# Substitutions in a minibinder against a bacterial Hsp90 ATPase activator homologue

The target was the bacterial Activator of Hsp90 ATPase homologue 1/2-like C-terminal domain-containing protein.

Target sequence: MQTIYHDLIINVSREKVFEAVSTPQGLNNWWTLHCKGKPGLNEKYNLYFGEGYDWFASLSKFDENEAIEFSMTDAMEEWLPTSFGFILKQENGDRTSVQFYHKNWNEVSQEFRIASYCWANLLRELKQYLEKGIITPFEDRN

Starting binder sequence: MDFEKVPKRPMMLLFIYKKVKRSGGKGGLRERLIEFLRRVIADKNASEVSREVARQILELAEQ

Co-folded model of the target and the binder:
Amino acid sequence: MQTIYHDLIINVSREKVFEAVSTPQGLNNWWTLHCKGKPGLNEKYNLYFGEGYDWFASLSKFDENEAIEFSMTDAMEEWLPTSFGFILKQENGDRTSVQFYHKNWNEVSQEFRIASYCWANLLRELKQYLEKGIITPFEDRN
Amino acid sequence: MDFEKVPKRPMMLLFIYKKVKRSGGKGGLRERLIEFLRRVIADKNASEVSREVARQILELAEQ
């Protein structure tokens, strides 16, 4: 089993990072078009990106302000054994160490490598949203 | 499958490829995917991330 890893520093508090990656409103500001769900262990999420383009997950890890993990449940069979998540550690000042992962891939395939590149771009957009307050309209996001 | 409605996100290009691959490319879907990816690569308004992802997926789709 293989895991994609990305580490970054976001210069805001842990609480702000956690809100951005756990709440529907937070996710809609940098990633999803219209997320449905609520924070909590085993809660179900619809990560909606457009008609016929949505992911379904349940939270398999939820430690408020510290960790969250989305385990794929329905809608994209090829990703069903995979989970992605965020581990947050408070650094000095208003800085958060973010450890991102996407685990349970069968191998380091070309698809794995492409997904890793996509996640890196998405995480950069999360950092820009949180640090600069920029909300890019969904139709203009990468 | 309506390629005109694909969200403007690089990850969704991978998602669409996987859906077409799972279908076995039936009904000309593989060829339509290839045409769509070439359009993304040539699009002056697409981000470099989207164009690069489209190039890599095109290689997979043409195998």

All structures here, and all gains, losses and ties in binding, were computed rather than measured.

## Round 1: L14->V

The L14->V variant was predicted to be less able to bind the target. In helix 1 of the binder, L14 had rested against target E111, I114 and A115, whereas valine reached only I114. The shorter, branched side chain probably covered this target helix less well. The starting design remained the baseline, which changed only when a variant improved on it.

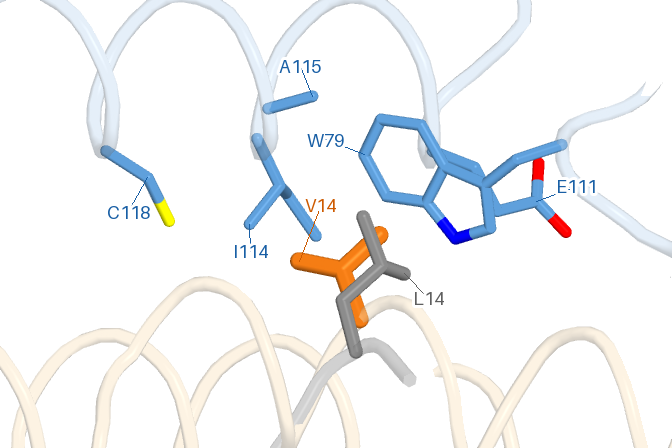
L14->V, with the old side chain in gray, the new one in orange, and target W79, E111, I114, A115 and C118 in blue. In every panel, a dashed line is a polar contact in that particular model; the text follows the consensus of the predictions, so the two can differ.

## Round 2: I57->K

For binding to the target, I57->K was computed to be harmful. In helix 3 of the binder, I57 had only grazed target I114. Lysine formed a hydrogen bond to target Q110, but contacts along helix 1 also shifted, with binder M11 leaving target W119. A nonpolar residue at position 57 may help hold the binder's helices in place.

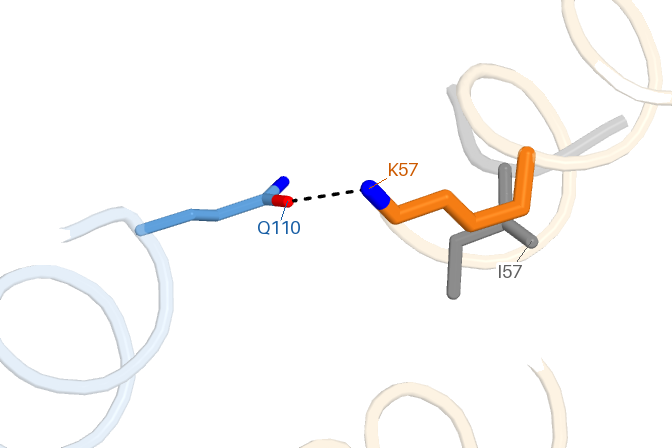
I57->K near target Q110, with the old binder overlaid on the new pose.

## Round 3: L60->F

The predicted binding verdict on L60->F was unfavorable. Both side chains sat against target Q110 from helix 3, so the local contacts did not explain the decline. Farther away, binder P7 lost target F138, and binder R9 traded packing on target N142 for contact with E139.

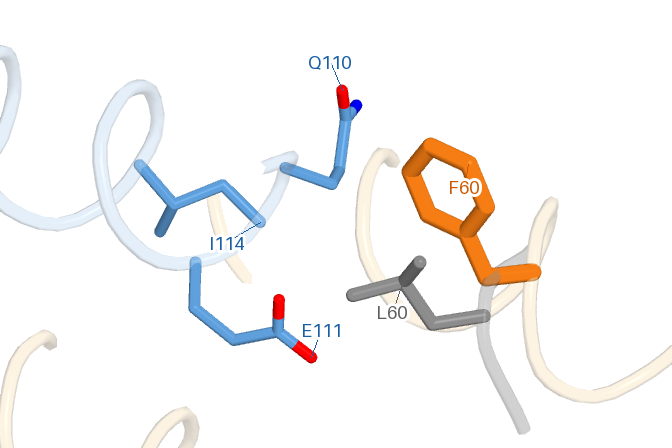
L60->F beside target Q110, E111 and I114.

## Round 4: F15->W and K18->P

The variant with F15->W and K18->P was expected to bind more weakly than the baseline. Tryptophan kept the contacts of F15 with target W55 and M76 but lost Y53, while proline kept target E78 and lost W79. Proline may have distorted helix 1, or the larger ring may have fitted poorly, but the two effects could not be separated.

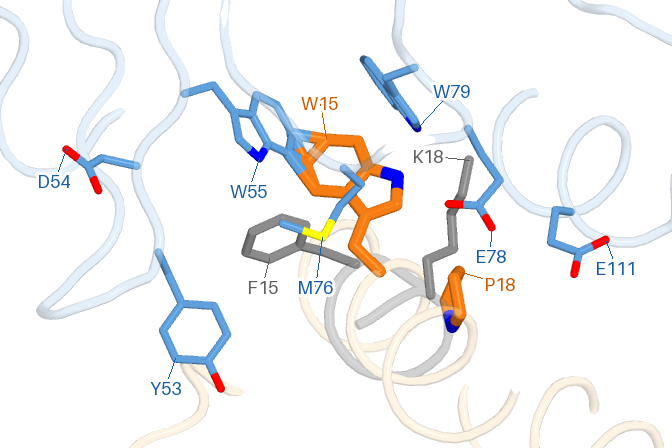
F15->W and K18->P among target Y53, W55, M76, E78 and W79.

## Round 5: I16->F

With I16->F in the binder, predicted affinity held. Either residue leaned on target Y53 from helix 1, and binder P7 lost its contact with target F138. The ring found no additional partner, which suggested that extra bulk had little to offer here. The baseline kept I16.

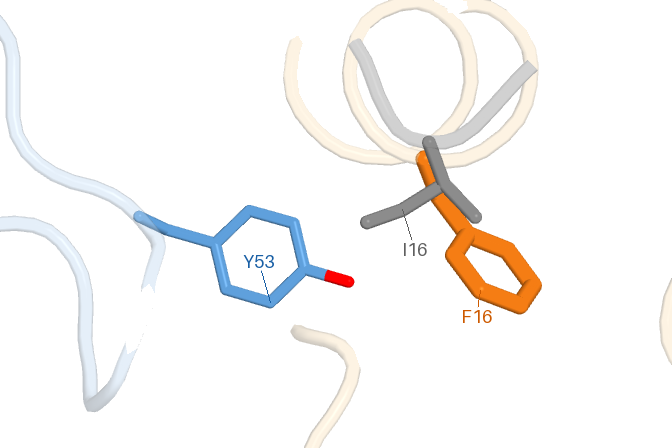
I16->F next to target Y53.

## Round 6: R22->F and L60->F

Together, R22->F and L60->F were predicted to leave the binder less able to bind. In helix 1, F22 stayed against target E78 but gave up the arginine's salt bridge to E77. Binder F60 touched target I114 as well as Q110. Since L60->F had already been unfavorable alone, the decline could not be pinned on the missing salt bridge.

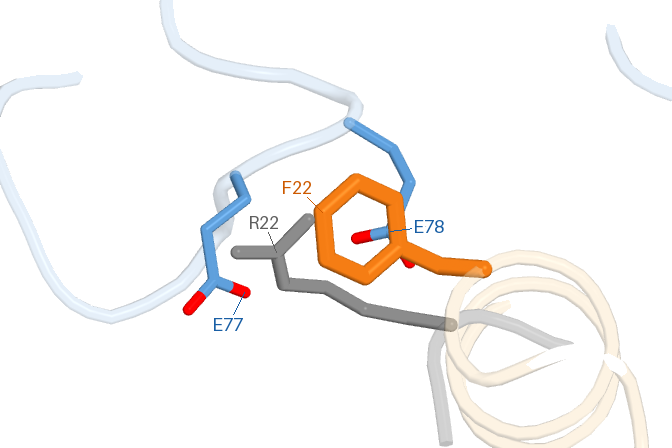
R22->F beside target E77 and E78.

## Round 7: M12->L

For modelled binding, M12->L was inconsequential, and it was not kept. From helix 1, methionine had touched target F49 and W55, while leucine touched only F49. New contacts elsewhere, of binder P10 with target C118 and binder K19 with target Y53, may have offset what was lost.

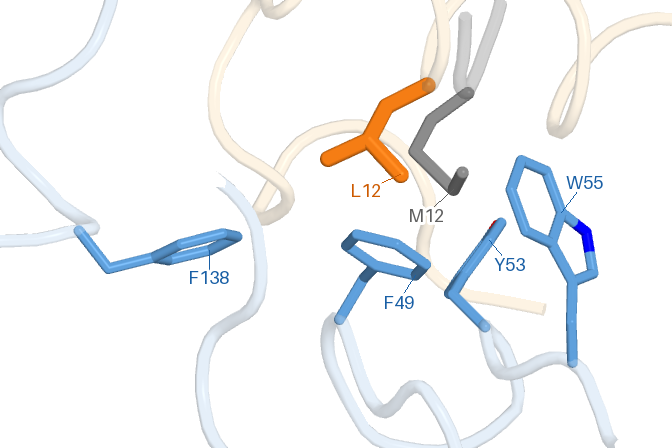
M12->L among target F49, Y53, W55 and F138.

## Round 8: I16->P

For I16->P, the computed binding verdict was strongly unfavorable. Isoleucine had lain against target Y53, but the variant could not be placed reliably on the target, leaving no new contacts to compare. Proline lacks the backbone NH needed for helical hydrogen bonding, so disruption of helix 1 was a likely cause.

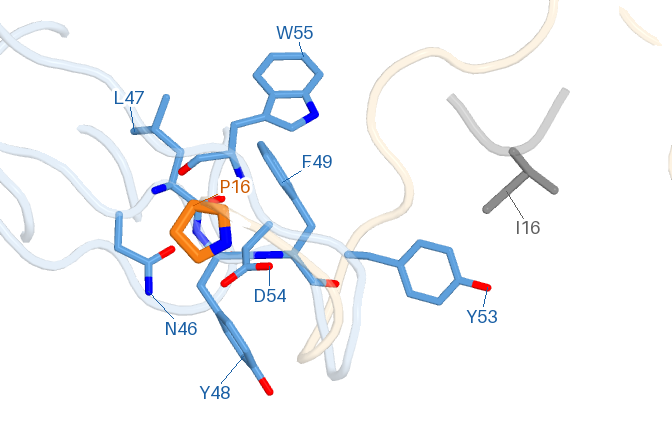
The I16->P variant overlaid on the earlier design's pose, near target F49, Y53, D54 and W55.

## Round 9: R22->E

The R22->E variant was expected to bind more tightly than the baseline. Arginine had formed a salt bridge with target E77 and touched E78. Glutamate instead lay against target M76 and hydrogen-bonded to the backbone of E77, despite the nearby negative charges of E77 and E78. Binder K18 also gained a salt bridge to target E78. These gains apparently outweighed the repulsion, and the variant became the baseline.

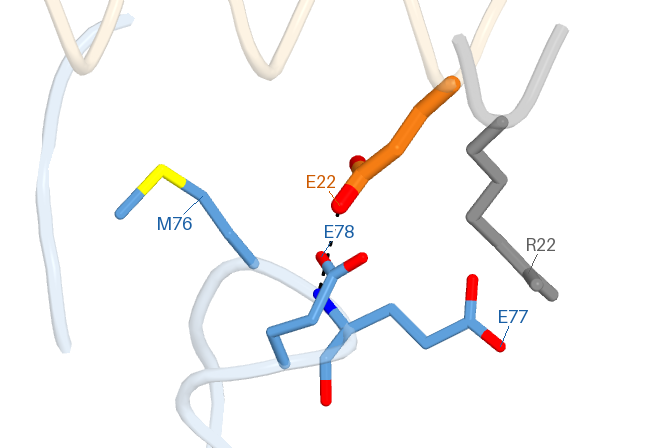
R22->E beside target M76, E77 and E78.

## Round 10: E52->F

When E52->F went into the binder, modelled affinity stayed about level. Both residues lay against target Y117 from helix 3, and offering that tyrosine an aromatic partner brought no evident advantage. The baseline kept E52.

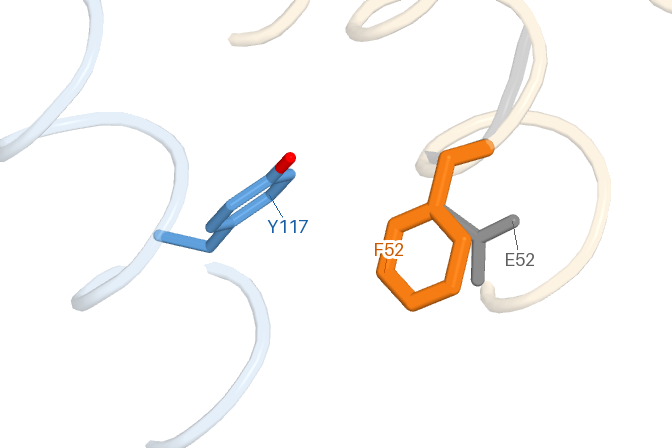
E52->F next to target Y117.

## Round 11: M12->W

The M12->W variant was predicted to be less capable of binding. In this baseline, M12 touched target F49 and Y53, and tryptophan added D54 and W55. However, binder F15 lost target Y53, and binder R9 lost its salt bridge to target E125. The large ring probably made room for itself at its neighbors' expense, a cost that the smaller leucine seemed to have avoided.

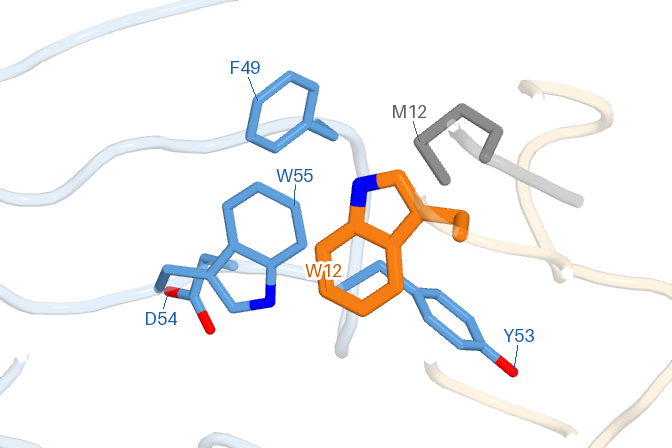
M12->W among target F49, Y53, D54 and W55.

## Round 12: I16->A and K18->Y

For predicted binding, the pair I16->A and K18->Y was beneficial, and both entered the baseline. Alanine largely withdrew from target Y53. Tyrosine gave up the lysine's salt bridges to target E78 and E111, stayed against M76 and E78, and added packing and a hydrogen bond with W79. Binder Y17 also gained a hydrogen bond to target E111. A ring with a polar tip plausibly suited this partly nonpolar patch, although neither substitution was tested alone.

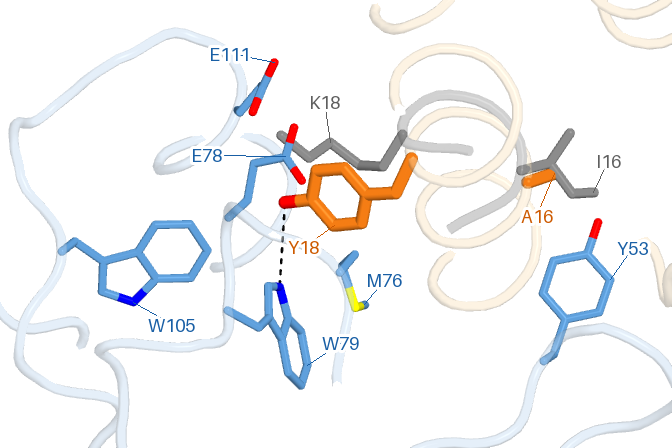
K18->Y and I16->A with target Y53, M76, E78, W79, W105 and E111.

## Round 13: R9->T

The modelled binding verdict on R9->T was favorable, and it was carried forward. From the loop before helix 1, arginine had hydrogen-bonded to the backbone of target W30 and W31 and paired with E125, but it also lay near the positive R141. Threonine rested against target R141 and N142, and binder S50 gained a hydrogen bond to the N142 backbone. Relief of charge repulsion may have been worth more than the lost polar bonds.

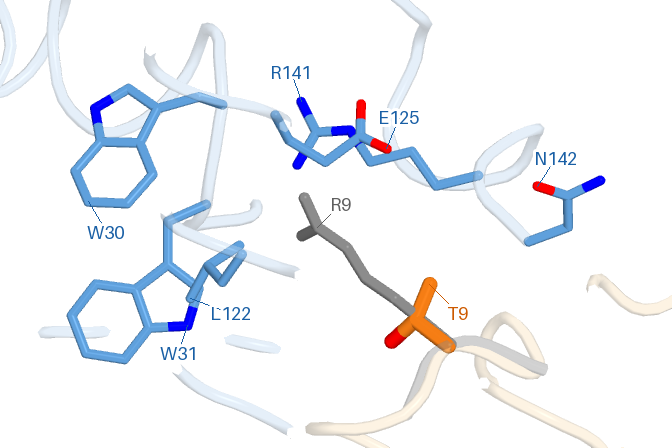
R9->T with target W30, W31, L122, E125, R141 and N142.

## Round 14: A16->T and I57->V

The variant with A16->T and I57->V was expected to bind about as tightly as the baseline. Threonine added packing and a hydrogen bond with target Y53, while valine preserved the contact that I57 now made with target I114. Either both changes were tolerated or their effects cancelled, and neither was kept.

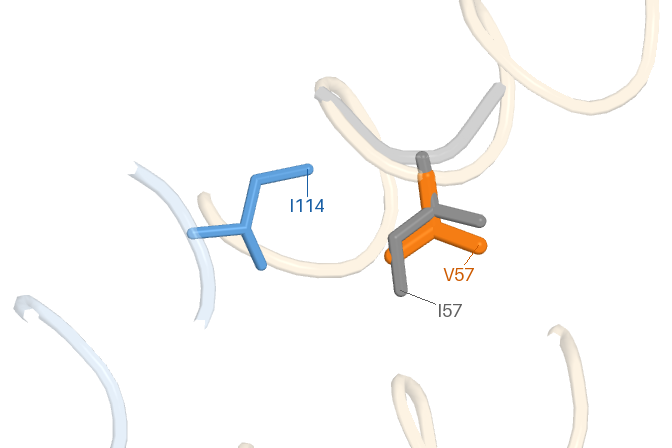
I57->V next to target I114.

## Round 15: P10->V

With P10->V in the binder, predicted affinity fell sharply. At the start of helix 1, proline had nestled against target C118 and N121. Valine found no stable partner, the binder shifted on the target, and binder T9 and M11 lost target N142 and W79, respectively. Proline is well suited to a helix's first turn, and its rigid ring probably positioned this whole segment.

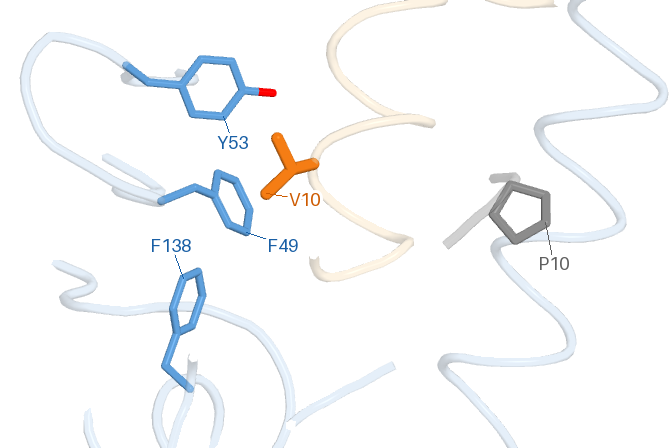
P10->V with target F49, Y53 and F138, the old binder overlaid on the new pose.

## Round 16: Y17->F

The Y17->F variant was predicted to be about equally able to bind the target. The ring in helix 1 still lay against target E111, and only the hydroxyl's hydrogen bond to that residue disappeared. The bond therefore seemed to contribute little, although the baseline retained Y17.

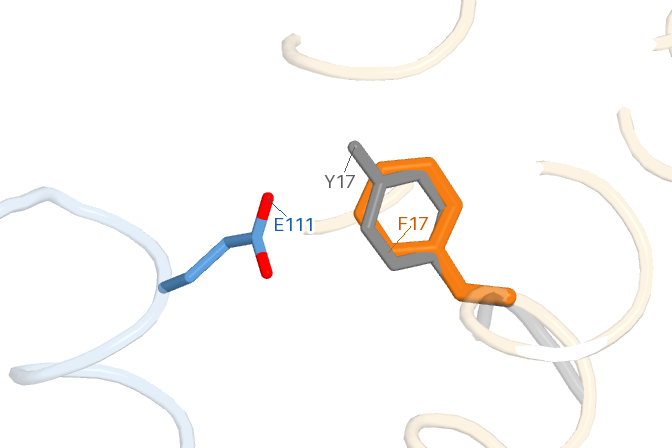
Y17->F beside target E111.

## Round 17: S47->G

For computed binding, S47->G was detrimental. In the loop before helix 3, serine had held target N142 through packing and through backbone and side-chain hydrogen bonds. Glycine offered only backbone hydrogen bonding. Losing the hydroxyl and loosening the loop probably weakened the modelled grip on the end of the target chain.

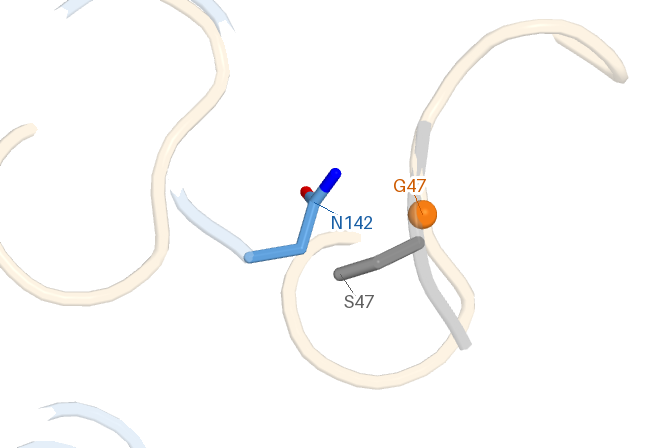
S47->G next to target N142.

## Round 18: Y18->W

The predicted binding verdict on Y18->W was neutral, so tyrosine stayed. Tryptophan retained target M76, E78 and W79, extended to W105 and E111, and hydrogen-bonded to E111 in place of W79. Meanwhile, binder M11 lost target W79 and binder Y17 lost its hydrogen bond to target E111, which may have cancelled the benefit of the wider reach.

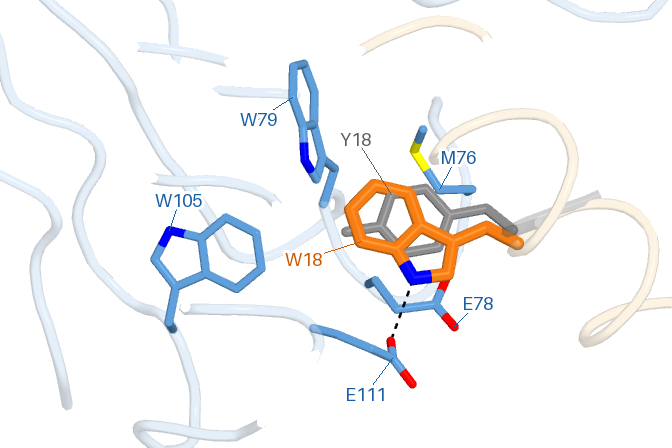
Y18->W among target M76, E78, W79, W105 and E111.

## Round 19: Q56->L and L60->H

The variant with Q56->L and L60->H was expected to bind less tightly than the baseline. In helix 3, L56 touched target I114 as glutamine had. H60 kept target Q110 but lost I114, and binder I57 lost I114 too. Poorer coverage of that nonpolar side chain was a plausible cause, though neither substitution could be blamed alone.

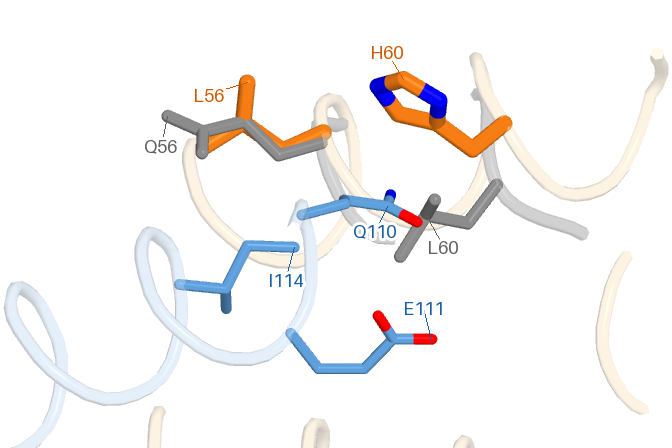
L60->H and Q56->L beside target Q110, E111 and I114.

## Final design: R9->T, I16->A, K18->Y and R22->E

The best design was the baseline from round 13. It was predicted to bind far better than the starting design, with a confidently modelled interface.

Final binder sequence: MDFEKVPKTPMMLLFAYYKVKESGGKGGLRERLIEFLRRVIADKNASEVSREVARQILELAEQ

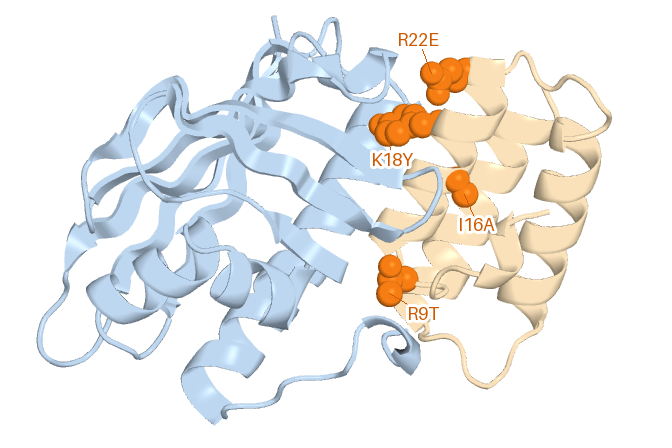
The whole final complex, with the target in pale blue, the binder in pale orange and the side chains that differ from the start as orange spheres.

## What the predictions favored

Binder helix 1 carried much of the interface, with M11, M12 and F15 covering a nonpolar surface that included target F49, Y53, W55, M76, W79 and W119. The predictions favored proline at binder position 10, methionine or leucine over tryptophan at 12, and leucine over valine at 14. Tyrosine or tryptophan suited position 18, though the gain from tyrosine came jointly with A16. Position 16 accepted several sizes, and 17 needed no hydroxyl.

At the edges, the predictions preferred threonine at binder position 9 and glutamate at 22 to the original arginines, even though both arginines had formed salt bridges. They also favored serine at binder position 47, against target N142, and aliphatic residues at binder positions 57 and 60, near target I114.

Changes to avoid in the binder included proline in the middle of helix 1, valine at 10, glycine at 47, lysine at 57 and phenylalanine at 60. Larger side chains that reached more of the target did not reliably improve predicted binding.